Designing a minibinder against a GrpB family protein

The target is a GrpB family protein from Bacillales: MGIDEIIELSPYQAEWKVIYEQEKRKLEPVFAEQAVEFAHIGSTSIEGMMAKPIIDILIGLKELHIDECTDRQLVASQYESMGEAGVPGRIHYRKRAGQKINLQITEWDSAIWRDNLLFRDYLRTHREQAIAYAQAKRNTLASGINTLLKYSEEKSGTIAELLEKARAWAKS

The starting binder, our first parent sequence, is: QPYASPKTRADYEEFSALMKALVRKLAKKGIARFKREHGGREPSDDDMADIMENAEVLAVLFLYW

The two are predicted to dock like this:
């Protein structure tokens, strides 16, 4: 129940881009000079792709550190700190009041930073692969797997294969 | 406040444990793949760093994509 959310996919909504931009503008003063770059990631960043209606924001910092002032501002904006949550090199915050948003905070140009953007860019420019990924998501739900952790595990092989393809594409 | 309640604390302890288990599982798969590709050779410290880095990338992609 708590952290193992029920997954429902929504058809693509152009509003997702607008919501990302609005949240980015609110977050910019919170991180100020610490942030090098913000990016819209996750399936909501792929035009035409059905997705969980949760906006994923990748934030690249000069140094991966969240001080108390930054944390308090995020908490005041209804974000919950999840810390590293098992992934050194990434700090996670989530907002679940109103529009659901995930923050993934990394050192700019880290492996997590680069490969998230590479994965996004690959799907944005390879329509057949994006359609296949969307179909894999539908098939997982149709088989009755609809909790976050089981859903994520069922997709893991597909995501790993796509990342390998994206990395090969980047070398070519 | 979300952090003060016992339920909120339990939620993110559970999430952290599940993510650690996922990273460990992916790292084990990465080690197995490395050995298959290198005639059974054990990964060096540098090879392990690369394997762990990839496991972390995949864990992030799995849950947020």
């Amino acid at each position: 129940m708590g952290i193992d959310e029920i997954i429902e996919l929504s058809p693509y909504q152009a509003e997702w881009k607008v919501i990302y931009e609005q949240e980015k503008r609110k977050l910019e003063p919170v991180f100020a000079e610490q942030a090098v770059e913000f990016a819209h990631i996750g399936s909501t960043s792929i035009e035409g792709m059905m997705a969980k209606p949760i906006i994923d924001i990748l934030i690249g910092l000069k140094e991966l550190h969240i001080d108390e002032c930054t944390d308090r501002q995020l908490v005041a904006s209804q974000y919950e700190s999840m810390g590293e949550a098992g992934v050194p090199g990434r700090i996670h915050y989530r907002k679940r009041a109103g529009q659901k948003i995930n923050l993934q905070i990394t050192e700019w140009d880290s492996a997590i930073w680069r490969d998230n953007l590479l994965f996004r860019d690959y799907l944005r420019t390879h329509r057949e692969q994006a359609i296949a990924y969307a179909q894999a998501k539908r098939n997982t739900l149709a088989s009755g797997i609809n909790t976050l952790l089981k859903y994520s595990e069922e997709k893991s092989g597909t995501i790993a294969e796509l990342l390998e393809k994206a990395r090969a594409w980047a070398k070519s | 406040q979300p952090y003060a309640s016992p339920k909120t604390r339990a939620d993110y302890e559970e999430f952290s444990a599940l993510m650690k288990a996922l990273v460990r599982k992916l790292a084990k798969k990465g080690i197995a793949r490395f050995k298959r590709e290198h005639g059974g050779r054990e990964p060096s410290d540098d090879d392990m760093a690369d394997i762990m880095e990839n496991a972390e990338v995949l864990a992030v992609l799995f849950l947020y994509w």

Every structure and every effect on binding described here is a computational judgment of a predicted interface, not a measurement.

Round 1. Once E56L/V57R/W65V is made, the binder is predicted to grip the target far more loosely than the parent sequence does. Binder Trp65 fills a pocket lined by target Ile41, Ile46, Phe119, Arg120 and Leu123 and hydrogen-bonds to Asn116, whereas valine lies outside it, against target Leu148 and Tyr151. Binder Arg57 gains a salt bridge to target Asp115 but loses Ile112 and approaches the like-charged Arg167; binder Leu56 adds target Pro88. The emptied pocket is a likely cause, though the edits are not separated.

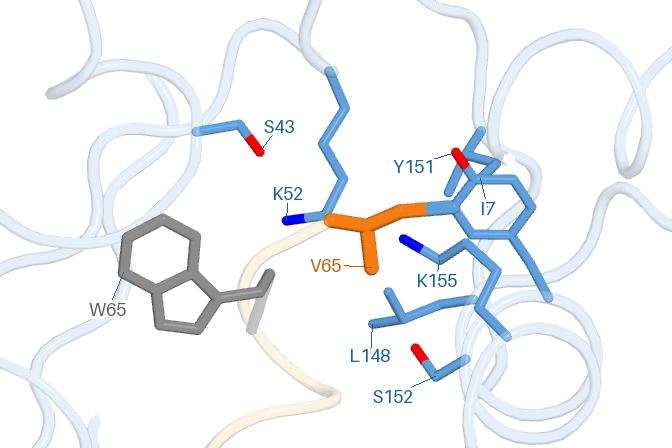
W65V near target Lys52, Leu148 and Tyr151, with the old side chain gray, the new one orange and target residues blue. In every panel, a dashed line is a polar contact in that particular model; the text follows the consensus of the predictions, so the two can differ.

Round 2. The T8N/F62Y variant is expected to bind about as well as the parent sequence, which stays. Binder Tyr62 keeps phenylalanine's contacts with target Ser156 and Ile159 and its backbone hydrogen bond to Ser152, suggesting room for the hydroxyl. Binder residue 8 only grazes target Glu80 either way.

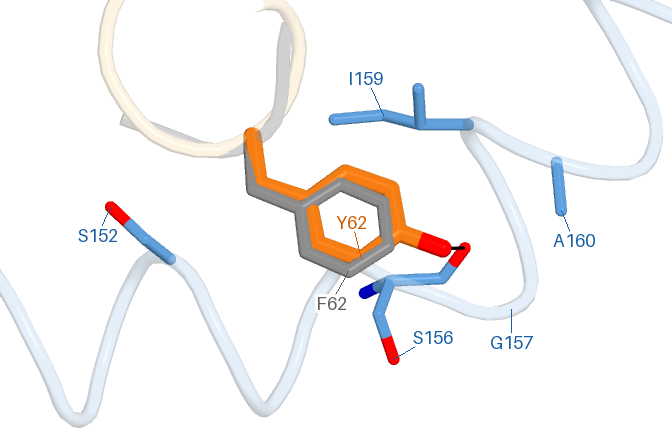
F62Y beside target Ser152, Ser156 and Ile159.

Round 3. With T8R/F15L, predicted binding improves, and this variant becomes the parent sequence. In the binder's first helix, Leu15 keeps target Ile3, Met82 and Ala85 but gives up His92, while Arg8 settles against target Glu80. Binder Leu18 and Met19 also gain contacts, so the smaller leucine may let the helix seat better, though either edit could be responsible.

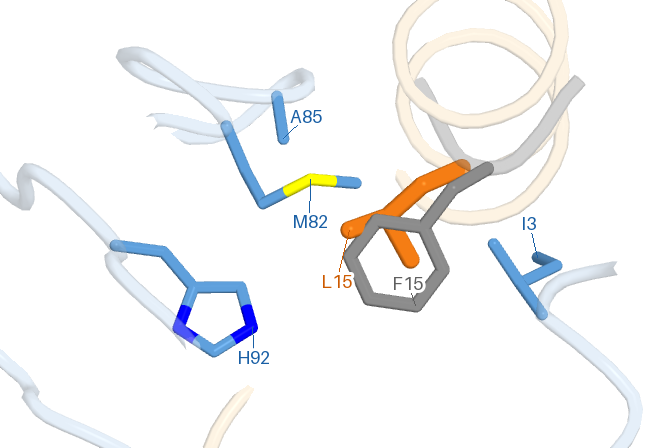
F15L among target Ile3, Met82, Ala85 and His92.

Round 4. V23M/E56F is flagged for a predicted loss of affinity and is dropped. Phe56, in the binder's second helix, covers target Val87 and Pro88, but binder Val60 loses Val87. The bulky ring may displace its neighbor from this target loop. Binder Met23, like the valine before it, hardly reaches target Gly86.

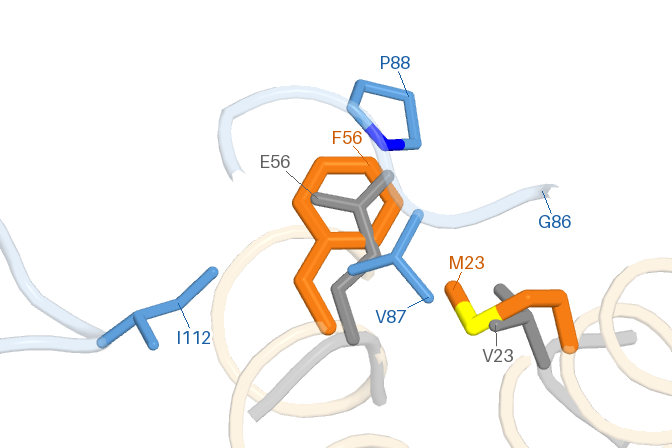
E56F and V23M near target Gly86, Val87 and Pro88.

Round 5. Once F62Q/W65H is made, the modelled grip is about as tight as that of the parent sequence, which is kept. Binder His65 fills less of the pocket than tryptophan but stays against target Phe119 and hydrogen-bonds to Ser43 and Tyr133. Binder Gln62 trades contact with target Ile159 for hydrogen bonds to Ser156 and the Ser152 backbone. Polar bonds may offset the lost packing.

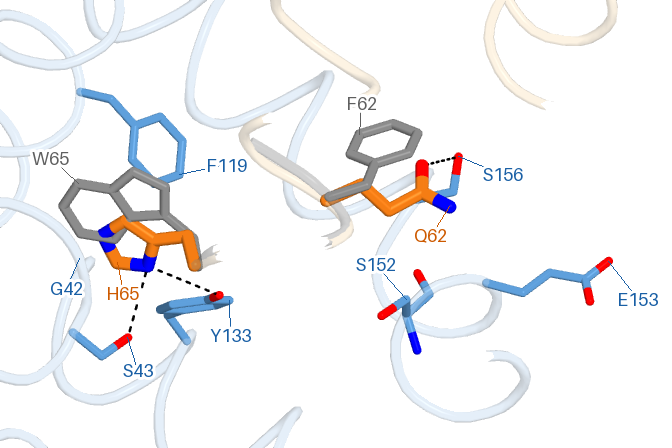
W65H and F62Q with target Ser43, Phe119, Tyr133, Ser152 and Ser156.

Round 6. The K25A/Y64W variant is predicted to match the parent sequence and is not adopted. Binder Trp64 loses tyrosine's hydrogen bond to target His92 but still lies against His92, Asn102 and Gln104 and adds Arg90, plausibly an even trade. Binder residue 25 makes no lasting contact in either model.

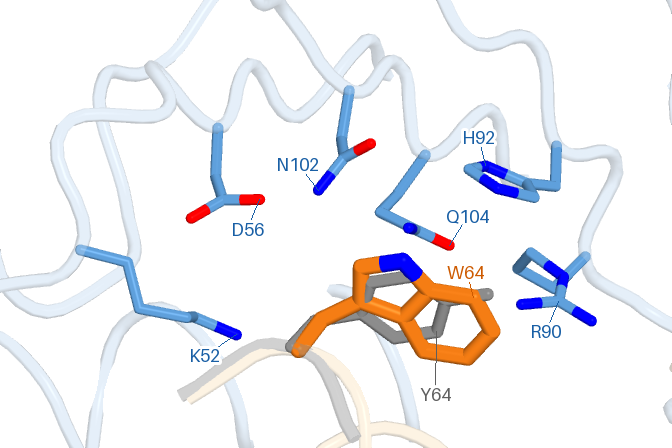
Y64W beside target Arg90, His92, Asn102 and Gln104.

Round 7. With L18D/R33K, computed binding deteriorates, so the parent sequence stands. Binder Leu18 bridges target Ile3 and Leu149; aspartate keeps only Leu149. Binder Lys33 preserves the salt bridge to target Glu164, so the likelier cost is placing a charge against nonpolar side chains.

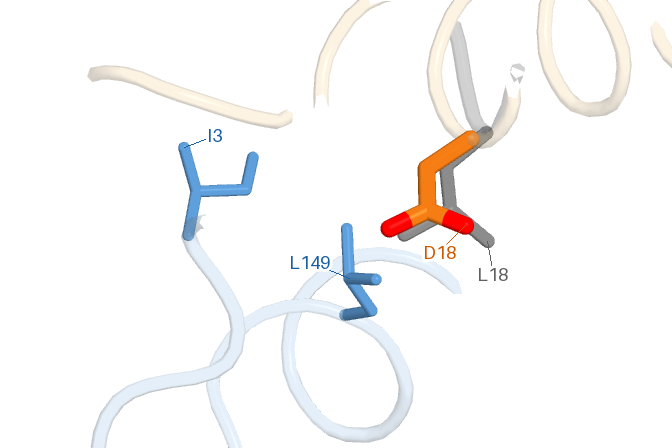
L18D near target Ile3 and Leu149.

Round 8. S16L/E53L/Y64N draws a flag for lower predicted affinity and is set aside. Binder Asn64 hydrogen-bonds to target Gln104 but loses His92 and Asn102. The new leucines simply retain target Ala85 and Ala111, while binder Met19 and Lys20 lose their hold on the target loop around Gly86. Reduced packing at either site could explain the result.

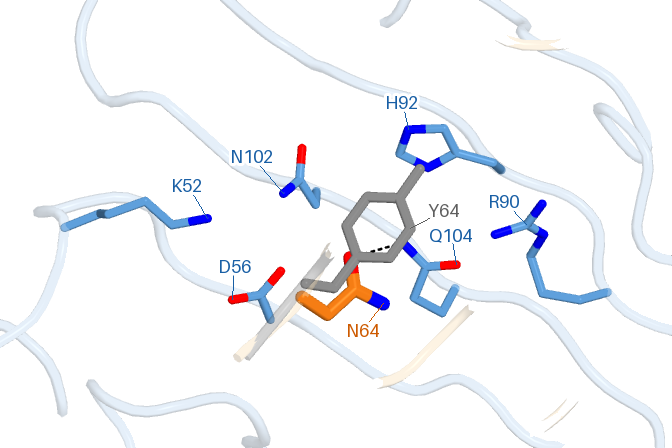
Y64N with target His92, Asn102 and Gln104.

Round 9. Once L18F/F62I is made, the binder is expected to grip more tightly, and both edits enter the parent sequence. Binder Phe18 keeps target Leu149 and exchanges Ile3 for Glu153. Binder Ile62 retains the backbone hydrogen bond to target Ser152 and nestles against Ser152, Ser156 and Ile159. Both hydrophobic side chains may fit this helical stretch of the target better, but their shares are unknown.

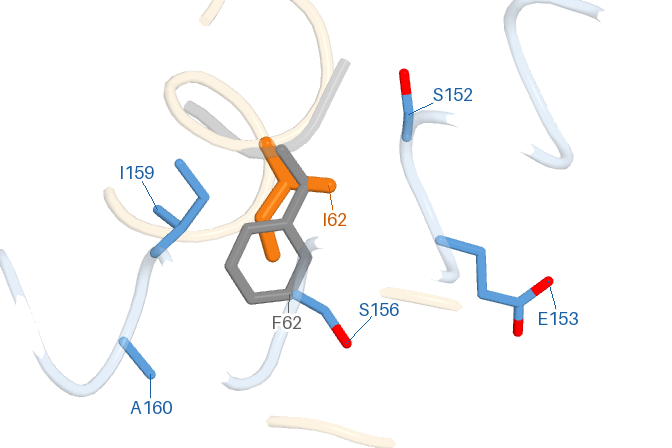
F62I against target Ser152, Ser156 and Ile159.

Round 10. The Q1S/R8T variant should, by prediction, bind as well as the parent sequence, which remains in place. Binder residue 1 has no stable partner before or after, and Thr8 only skims target Glu80 and Ser81, much as arginine skims Glu80. These peripheral positions seem to contribute little.

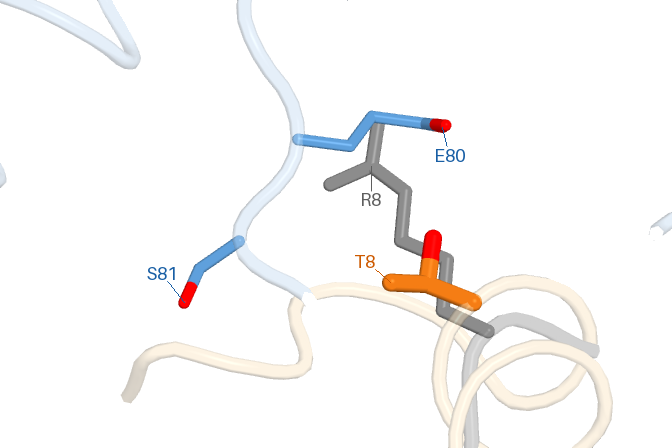
R8T near target Glu80 and Ser81.

Round 11. With D11E/Y64V/W65F, predicted binding holds steady, and the parent sequence is unchanged. Binder Phe65 occupies much of the tryptophan pocket but misses target Leu123 and the Asn116 hydrogen bond. Binder Val64 leaves target His92 and Asn102 and reaches Ile41. Binder Glu11 loses aspartate's hydrogen bond to the target Ile3 backbone and sits near the like-charged Glu80. Gains and losses may cancel.

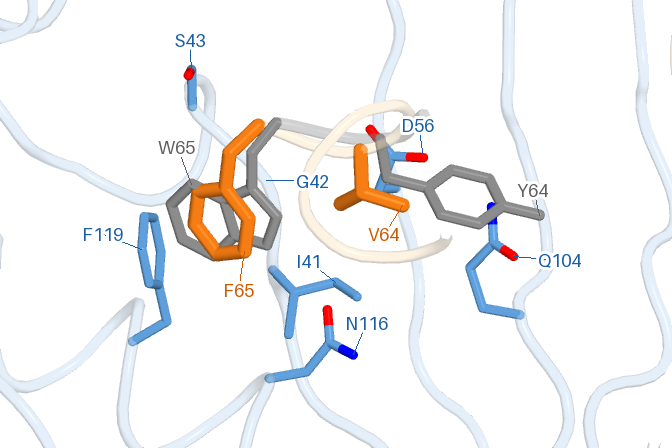
W65F and Y64V among target Ile41, Asp56, Gln104, Asn116 and Phe119.

Round 12. E14D/L58P is flagged for a large predicted affinity loss and is discarded. Binder Leu58 rests on target Ile159, Ala160 and Leu163; proline loses Ile159. Lacking a backbone NH, proline probably distorts the middle of the second helix, consistent with binder Glu53 and Glu56 losing contacts and Ile62 losing its backbone hydrogen bond. The shorter binder Asp14 also scarcely reaches target Ile3.

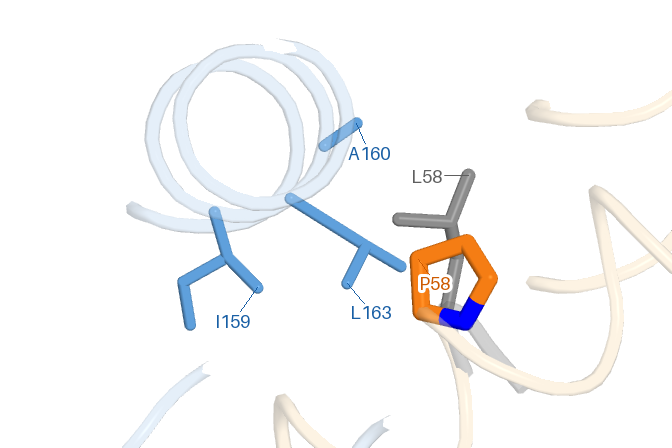
L58P beside target Ile159, Ala160 and Leu163.

Round 13. Once R8I/K20R/E56P is made, the computed grip is about the same, and the parent sequence is retained. Binder Ile8 leans on target Glu80, and binder Arg20 keeps lysine's contact with target Gly86. Binder Pro56 only brushes target Val87 and Pro88, and binder Val60 loses Val87. Proline may be tolerated here because it lies earlier in the helix.

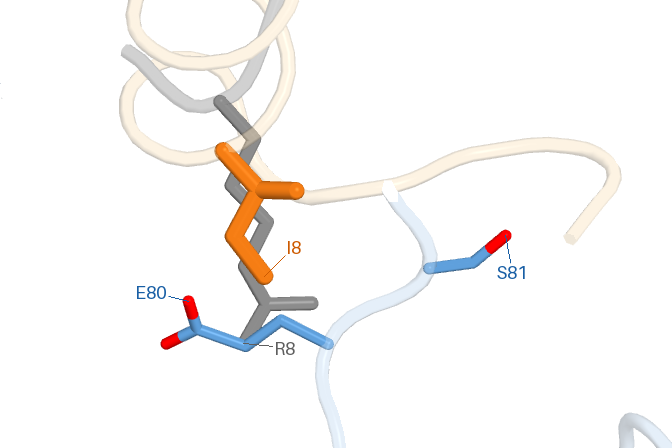
R8I near target Glu80 and Ser81.

Round 14. The R8T/Y12A/Y64V variant is predicted to bind more tightly and becomes the parent sequence. Binder Thr8 now hydrogen-bonds to target Glu80, and binder Ala12 keeps target Met82 while releasing Ala85. Binder Val64 gives up the hydrogen bond to target His92 and sits against Ile41, Asp56 and Gln104. R8T and Y64V each appear earlier in neutral variants, so Y12A or the combination may matter; the contacts do not settle it.

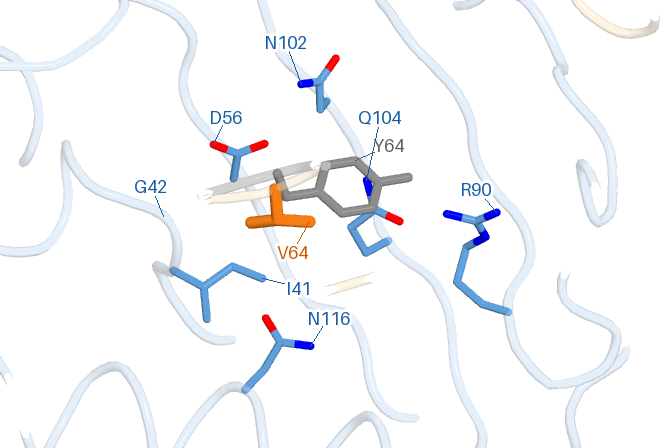
Y64V among target Ile41, Asp56 and Gln104.

Round 15. With F18V/E56A, modelled binding stays level, and neither edit is carried forward. Binder Val18 loses target Glu153 but keeps Leu149, which may be the contact that counts. Binder Ala56 makes only glancing contact with the target loop at Val87, while binder Met19 gains that loop, perhaps compensating.

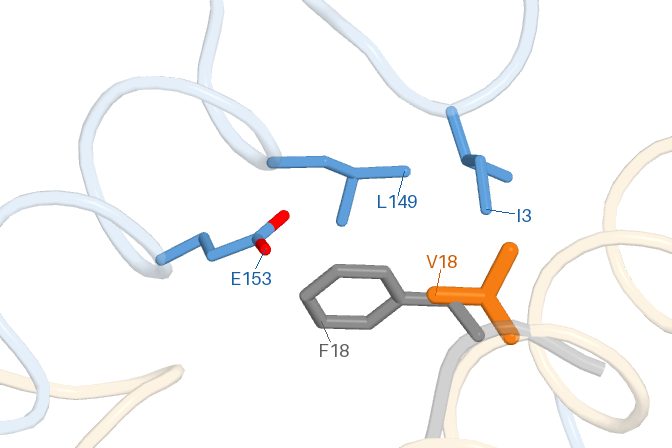
F18V near target Ile3, Leu149 and Glu153.

Round 16. R33A/L63H is flagged as making little difference to predicted affinity, so the parent sequence stays. Binder Ala33 forfeits the salt bridge to target Glu164. Binder His63 leaves leucine's partner, target Leu148, to touch His92 and hydrogen-bond to Arg90. Either the salt bridge matters little or the new contacts make up for it.

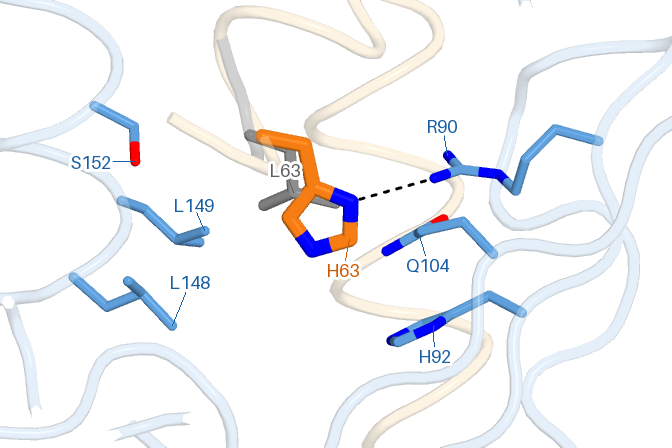
L63H with target Arg90, His92 and Leu148.

The best design overall comes from round 14. It carries Y12A/F15L/L18F/F62I/Y64V, with binder position 8 back to threonine, and is predicted to bind far better than the start, through a confidently modelled interface.

Its sequence is: QPYASPKTRADAEELSAFMKALVRKLAKKGIARFKREHGGREPSDDDMADIMENAEVLAVLILVW

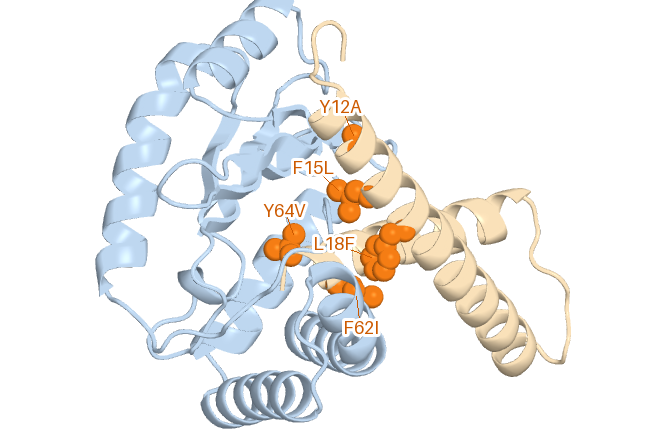
The whole final complex, with the target pale blue, the binder pale orange and side chains that differ from the start as orange spheres.

The predictions favor an aromatic residue at binder position 65, in the target pocket around Ile41 and Phe119. Tryptophan fills it most fully, though variants with phenylalanine or histidine hold level. Along the binder's second helix, they favor aliphatic side chains: Val57 and Val60 by target Ile112, Leu58, Leu61 and Ile62 along the target surface around Ile159 and Leu163, and Val64 by target Ile41, where aromatics are also tolerated.

On the binder's first helix, the favored combination is a small residue at 12 and leucine at 15, both against target Met82, with a hydrophobic residue at 18 against target Leu149. Binder position 8 accepts varied chemistry. The features to avoid, each inferred from variants with several edits, are valine at binder position 65, proline at 58, arginine at 57, aspartate at 18, asparagine at 64 and a bulky hydrophobic side chain at 56.